# A nanobody against a Streptomyces CGNR zinc finger protein

One arginine stood out at this site, projecting from a target helix to hydrogen-bond with the backbone of the nanobody's CDR1. The target was a CGNR zinc finger domain-containing protein from Streptomyces, possibly just one domain of it. Every structure and binding effect described here was computed rather than measured.

Target sequence: MRHAFPGGTPALDFSGTLRFRHRVEPQEDLDSPESLGCWFRECGITERDIPCGAADLREAVTLREAIHRLVAARMSGEVYDRDALALVNEHARQPTPVPQLTETGRHVEATVGQALACVARDAVGVLGDPDVPLKECAAPDCSQIFVDRSRGARREWCAMDPCGNRIKAAAYRARKRVSGQGERRRVR

Starting nanobody: QVQLQESGGGLVQAGGSLRLTCALSERTINTLTMGWFRQPPGKEREFVASLYWANGRTHYTDSVKGRFTISRDNAENTLYLQMNSLKTEDTAVYYCAALRLTTDPSAPLKIYWGQGTQVTVSS

Folding the sequences together gives this model.
């Protein structure tokens, strides 16, 4: 299984694992405990797929939706949902993975709780900085939120399929715009 | 545990209006999307309208655009469907639905359905 990381930060990448949120049937990319473990590794939070159970999956999805609620509120200029704020802060309070030095080099063992704490702390960092330029993909079906670090904040579309397909159909230079050469206006 | 309470159905003449209400028994923190579906006589249940809770974005099936309006009241945990310019083909059982986080660790997302309310549009 392979995940996409179009958000520009772990918290927005995590939020984006529920795709097409505005549709009647959104697409759930965290569709098994194994998919969650794969996500932590591919995100770079863990060195390998860690054991995840069904309860871990529920916890992860709950945190993801709390993060998304806060991101949506920040983008609309509304007050944070009190319960979502409390949930994100509770996870952010937990220990994160701690690197260890062994005879063979640097190793990081992590629990699901520690991996979720990483994601929550990233969310606190992103949301706590008013200068981080958050943008929702302009594609009609897409709900991906990303950090637009492009010059002049002119990036309008995420790199997600099918949004990426629209970009690719225009020119092969679209890949370079997706890799951070594009410029998109941030909405405040 | 989660309950969706529908009301507002009934008999109405073509060209008339009805307002459907759906009350959610719990806080909206666990609610991602709410919507209205309908089952016309002898047909399968079909999508009517939805509202994404986080930012209020709405979607409508083509046959109701411009005539139906979905809306919410966050303080009352309610969803509304204002149905104007009703046609006989709008006759159906209307269902409220909510996509929500669950307490079941093996099924973190689930669609919850109301019992349905009959809307009958006479010519």
């Amino acid at each position: 299984m392979r995940h996409a990381f179009p958000g520009g930060t772990p918290a927005l990448d995590f939020s984006g694992t529920l795709r097409f949120r505005h549709r009647v049937e959104p697409q759930e990319d965290l569709d098994s405990p194994e998919s969650l473990g794969c996500w932590f590794r591919e995100c770079g939070i863990t060195e390998r797929d860690i054991p995840c159970g069904a309860a871990d999956l529920r916890e992860a999805v709950t945190l993801r939706e709390a993060i998304h609620r806060l991101v949506a509120a920040r983008m609309s200029g509304e007050v944070y949902d009190r319960d979502a704020l409390a949930l994100v802060n509770e996870h952010a309070r937990q220990p994160t993975p701690v690197p260890q030095l062994t005879e063979t080099g640097r190793h990081v063992e992590a629990t699901v709780g520690q991996a979720l704490a990483c994601v929550a702390r990233d969310a606190v960092g992103v949301l706590g900085d008013p200068d981080v330029p958050l943008k929702e993909c302009a594609a009609p079906d897409c709900s991906q939120i990303f950090v637009d670090r492009s010059r002049g904040a002119r990036r309008e579309w995420c790199a997600m399929d099918p949004c990426g397909n629209r970009i690719k159909a225009a020119a092969y230079r679209a890949r370079k715009r997706v890799s951070g050469q594009g410029e998109r206006r941030r909405v405040r | 545990q989660v309950q969706l309470q529908e009301s507002g159905g009934g008999l109405v003449q073509a060209g008339g209006s009805l307002r459907l209400t759906c009350a959610l028994s719990e806080r909206t923190i666990n609610t991602l999307t709410m919507g209205w579906f309908r089952q016309p006589p002898g047909k399968e249940r079909e999508f009517v309208a939805s509202l994404y809770w986080a930012n209020g974005r709405t979607h409508y099936t083509d046959s109701v655009k411009g005539r139906f309006t979905i809306s919410r009241d966050n303080a009352e945990n309610t969803l509304y469907l204002q149905m104007n310019s009703l046609k006989t083909e709008d006759t159906a059982v209307y269902y409220c639905a909510a996509l929500r986080l669950t307490t079941d660790p093996s099924a973190p997302l689930k669609i919850y359905w109301g019992q349905g309310t009959q809307v009958t549009v006479s010519s």

Numbering is sequential along each chain, not an antibody scheme. Each trial mutated the reference, the best nanobody so far.

## Trial 1: N30M and T31V

In CDR1, N30 had no steady contact, while T31's backbone bonded to that arginine, target R69. With N30M and T31V, predicted binding got much better, and this became the reference.

V31 kept the backbone bond, and M30 lay against target E65. The pose shifted, adding a salt bridge from binder R27 to target D81. Extra nonpolar contact along the helix may have helped, though neither mutation was tested alone.

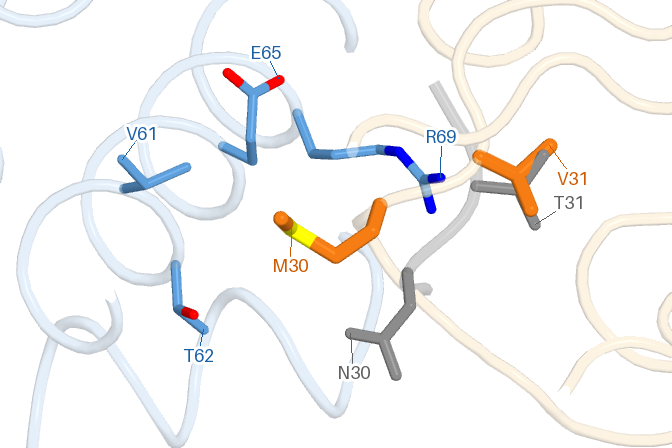
N30M and T31V near target E65 and R69, with old side chains gray, new ones orange and target residues blue. Each close-up shows one of several predicted models, with close polar atoms joined by dashes; the text follows the consensus of the predictions, so the two can differ.

## Trial 2: L32Y and A54D

L32 in CDR1 rested against target L18, and A54 in CDR2 grazed target H68, R69, A72 and E78. In silico, L32Y with A54D looked like a major downgrade.

No reliable pose emerged. Tyrosine may have been too bulky, or aspartate poorly placed near target E78.

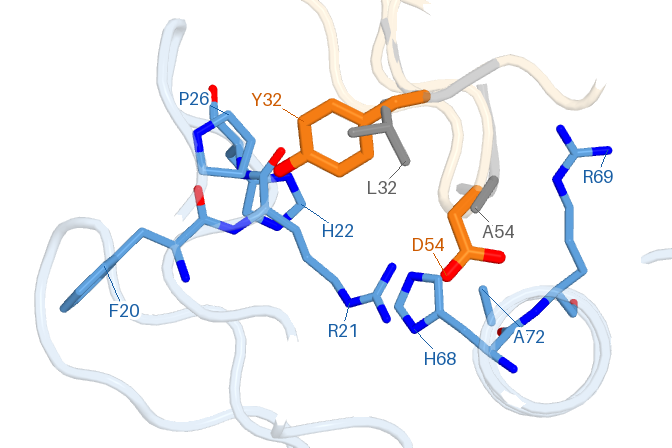
L32Y and A54D overlaid on the reference pose, near target R21, H68 and R69.

## Trial 3: T28N and Y52E

T28's backbone bonded to target R69, while Y52 in CDR2 hydrogen-bonded to target R21 and H68 and leaned on H22. T28N with Y52E was a large predicted setback.

The nanobody could not be placed with confidence. Glutamate may have fitted the tyrosine's site poorly, but T28N could also have been responsible.

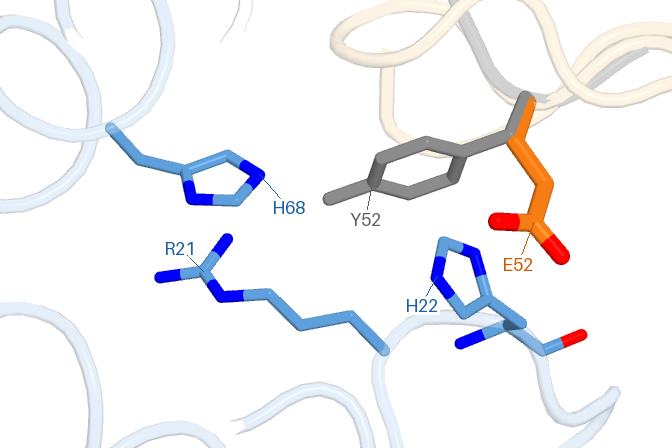
Y52E overlaid on the reference pose, beside target R21, H22 and H68.

## Trial 4: A54E and R57Y

A54 sat at the interface's edge, while R57 in CDR2 bonded to target H22 and formed a salt bridge with E136. With A54E and R57Y, the nanobody was expected to bind far worse.

The pose was uncertain. Tyrosine cannot replace that salt bridge, which offered one plausible cause.

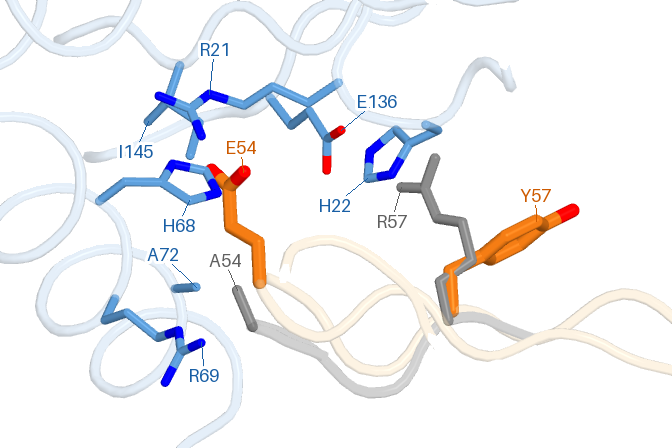
R57Y and A54E overlaid on the reference pose, near target H22, R69 and E136.

## Trial 5: R57G and L101E

R57 engaged target H22 and E136, and L101 in CDR3 lay against target L18 and E65. When it came to R57G with L101E, modelled binding fell sharply.

No dependable complex appeared. Glycine removed the arginine's side chain, and glutamate probably put like charge beside target E65.

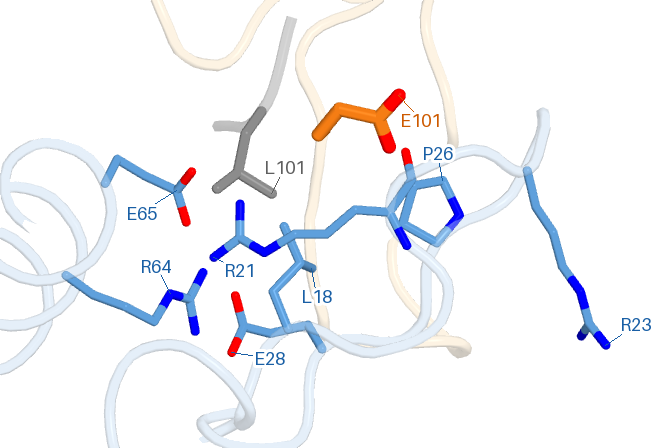
L101E overlaid on the reference pose, near target L18 and E65.

## Trial 6: L101M and P105S

In CDR3, L101 touched target L18 and E65, and P105 touched target D31 and L57. Computationally, L101M with P105S proved a steep downgrade.

M101 met target V61 and T62 instead, S105 met target A54, and binder I29 lost target E65. Replacing proline with a more flexible residue may have loosened the loop.

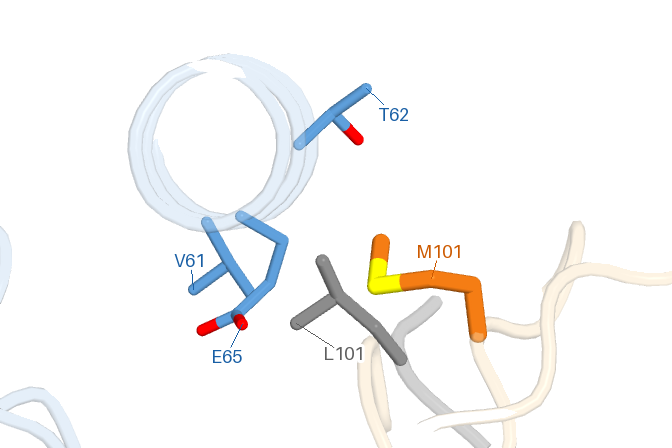
L101M beside target V61, T62 and E65, with the old binder overlaid on the new pose.

## Trial 7: I29T and L99D

I29 in CDR1 nestled against target T62, E65, A66 and R69, its backbone bonding to R69. L99 in CDR3 only brushed target R23, V24 and P26. The prediction for I29T with L99D was a severe setback.

No convincing pose was found. Both mutations put polar groups near nonpolar surface, a likely cost.

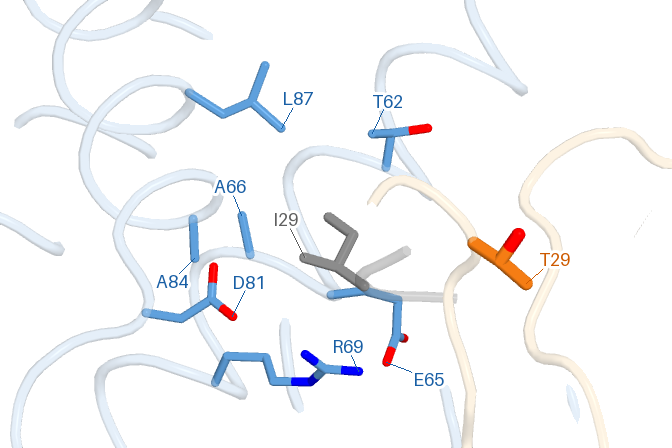
I29T overlaid on the reference pose, near target E65, A66 and R69.

## Trial 8: L32Q and N55L

L32 contacted target L18, while N55 in CDR2 skimmed target H22 and A72. As for L32Q with N55L, the nanobody ended up with much weaker predicted binding.

L55 settled against target A72, but Q32 scarcely reached L18, and binder I29 lost packing against target E65 and R69. The new contact apparently could not offset a loosened CDR1.

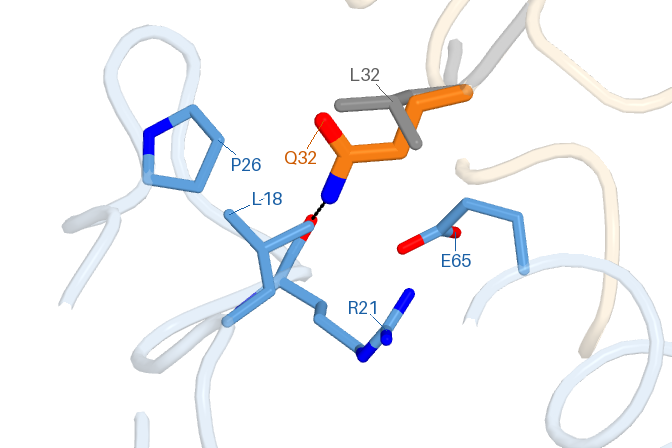
L32Q near target L18 and R21.

## Trial 9: L99R and L109T

In CDR3, L99 lightly touched target R23, V24 and P26, and L109 lay against target E25 and P26. With L99R and L109T, predicted binding got worse.

R99 bonded to the backbone of target V24, and T109 to target E25. However, the bonds from binder I29 to target R69 and binder Y52 to target R21 disappeared, perhaps outweighing those gains.

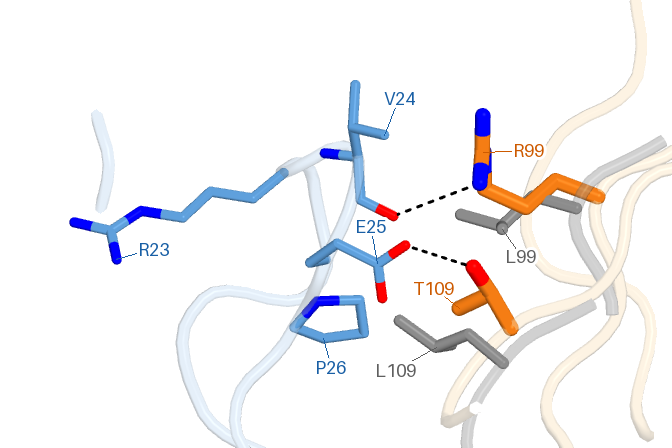
L99R and L109T along target R23, V24, E25 and P26.

## Trial 10: T28S and I29L

Both T28 and I29 bonded to target R69 through their backbones, and I29 also lay along the helix. In silico, T28S with I29L looked like a wash, and the reference stayed.

S28 kept its bond. L29 lost its own but contacted target A66, R69 and A84, suggesting that this patch accepted more than one hydrophobic shape.

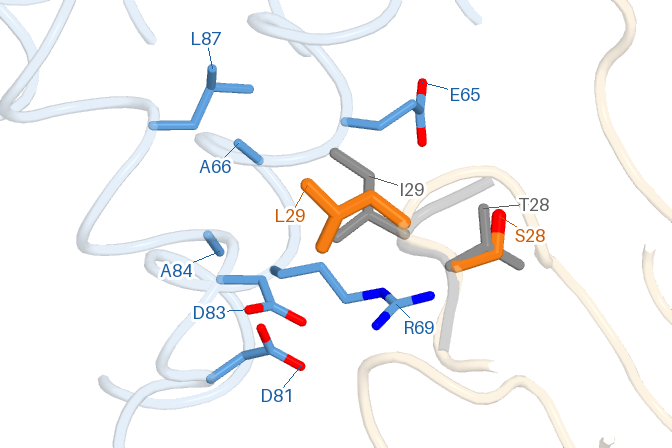
I29L and T28S near target A66, R69 and A84.

## Trial 11: L99P and T103S

L99 grazed the target loop around V24, and T103 in CDR3 rested on target R58. L99P with T103S amounted to a large computed setback.

S103 kept its contact, P99 had no steady partner, and binder I29 lost its bond to target R69. Proline may have distorted CDR3, though the contacts did not establish that.

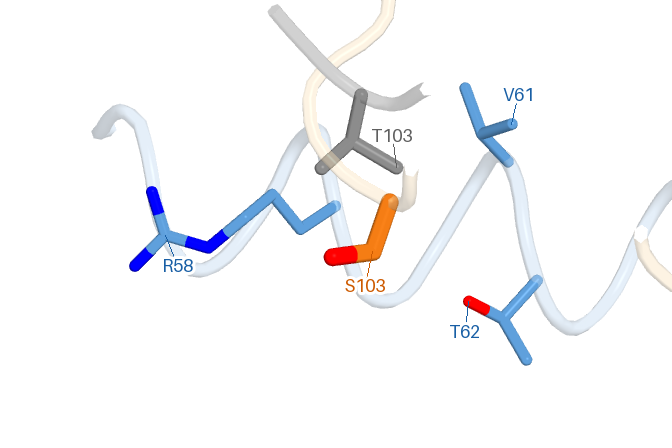
T103S beside target R58, V61 and T62.

## Trial 12: L32A and L101V

L32 and L101 both touched target L18, with L101 also reaching E65. After L32A and L101V, the nanobody was predicted to bind worse.

V101 kept both partners, but A32 had none. Binder I29 moved toward target D83 and A84, and binder Y52 lost target R21. Alanine was perhaps too small to hold this arrangement.

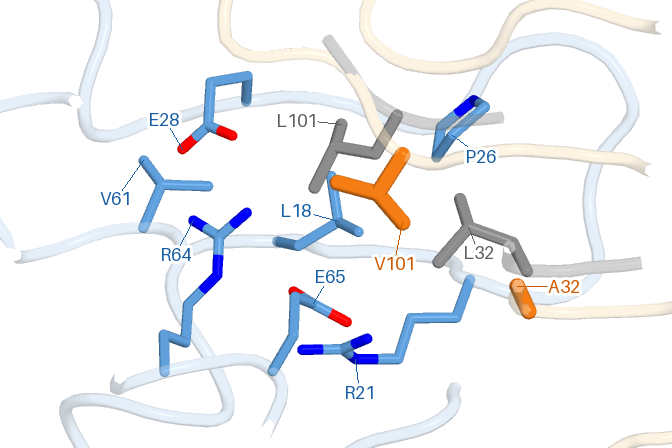
L101V and L32A near target L18, R21 and E65.

## Trial 13: R27I and L32W

R27 in CDR1 formed salt bridges with target D81 and D83, despite lying near target R82, and L32 touched target L18. For R27I with L32W, modelled binding dropped steeply.

The placement was unreliable. Lost charge pairing or crowding by tryptophan could each have explained it.

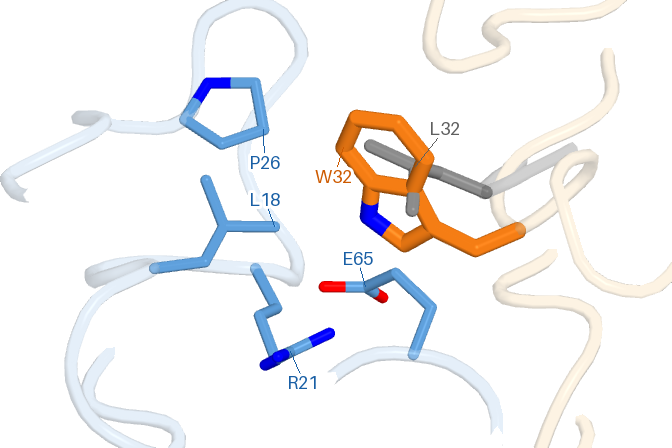
L32W overlaid on the reference pose, near target L18, R21 and E65.

## Trial 14: I29F and Y52D

I29 lay along the target helix from T62 to R69, and Y52 engaged target R21, H22 and H68. In silico, I29F with Y52D looked like an upgrade, and it became the reference.

The pose shifted. F29 contacted target A66, D81 and A84 and kept the backbone bond to R69, while D52 bonded to target H68. Binder T33 gained contacts with target R21 and H22, and binder L32 replaced M30 against target E65. The ring may have filled the alanine patch better, and the short aspartate may have let the target loop approach, but their contributions could not be separated.

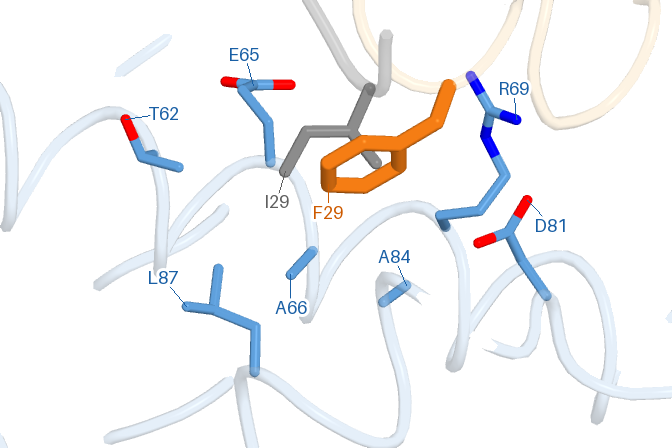
I29F near target A66, R69, D81 and A84.

## Trial 15: R27S and T33K

R27 now paired with target D83, while T33 in CDR1 bonded to the backbone of target R21 and lay against H22, R23 and V24. R27S with T33K was a major predicted setback.

S27 hardly reached the aspartates. K33 bonded to the backbone of target R21, H22 and R23, but the pose moved, separating binder F37 from target V24 and breaking binder S50's bond to target H22. Those losses and the missing salt bridge probably outweighed the new bonds.

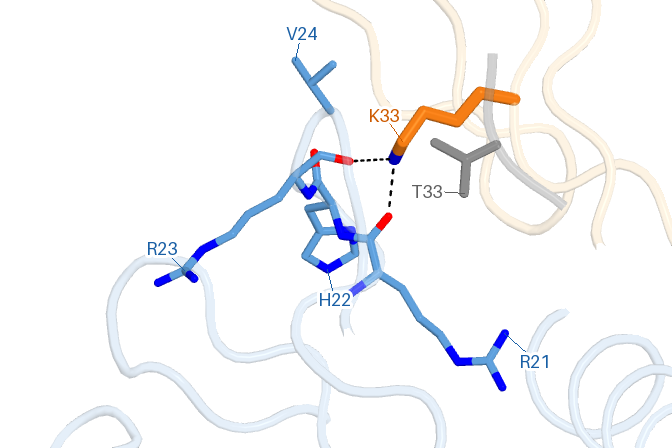
T33K beside target R21, H22, R23 and V24.

## Trial 16: F29H and T33D

F29 contacted target A66, D81 and A84, and T33 fitted against the target loop from R21 to V24. With F29H and T33D, the nanobody was expected to bind much worse.

No trustworthy pose resulted. Histidine may have been too polar for the alanines, and aspartate may have faced backbone carbonyls to which it could not donate a hydrogen bond.

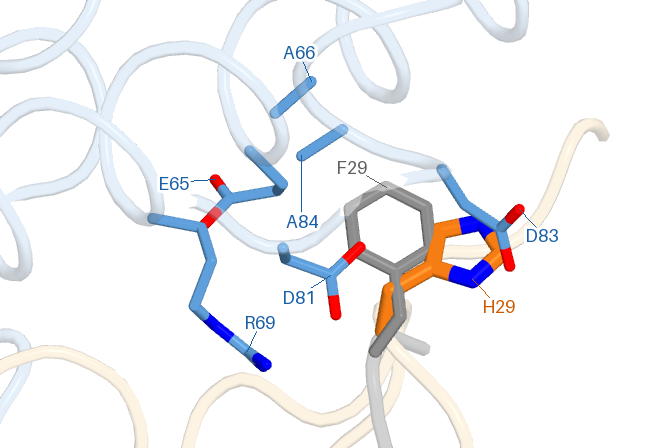
F29H overlaid on the reference pose, near target A66, R69 and A84.

## What this target wants

The best design came from trial 14 and carried I29F, N30M, T31V and Y52D. It had a confidently modelled interface and was predicted to bind far better than the start.

Final nanobody: QVQLQESGGGLVQAGGSLRLTCALSERTFMVLTMGWFRQPPGKEREFVASLDWANGRTHYTDSVKGRFTISRDNAENTLYLQMNSLKTEDTAVYYCAALRLTTDPSAPLKIYWGQGTQVTVSS

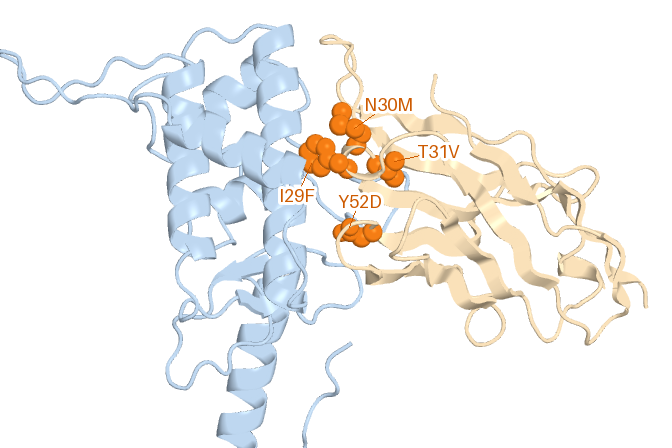
The final complex, with target pale blue, binder pale orange and side chains differing from the start as orange spheres.

The predictions favored a CDR1 whose backbone bonded to target R69 at binder positions 28, 29 and 31. They favored a sizeable hydrophobe at 29, facing target A66 and A84, and leucine at 32. Binder arginines 27 and 57 suited the acidic target D83 and E136. Small polar residues, binder T33, S50 and D52, served the target's R21 and H22 backbone and H68. In CDR3, nonpolar L99 met target P26, while L101, P105, P108 and L109 covered the helix around target V61.

Since mutations came in pairs, individual preferences remain inferences. The predictions argued against removing either arginine, making position 29 polar, charging 33, 99 or 101, greatly resizing 32, or gaining hydrogen bonds at the expense of established contacts.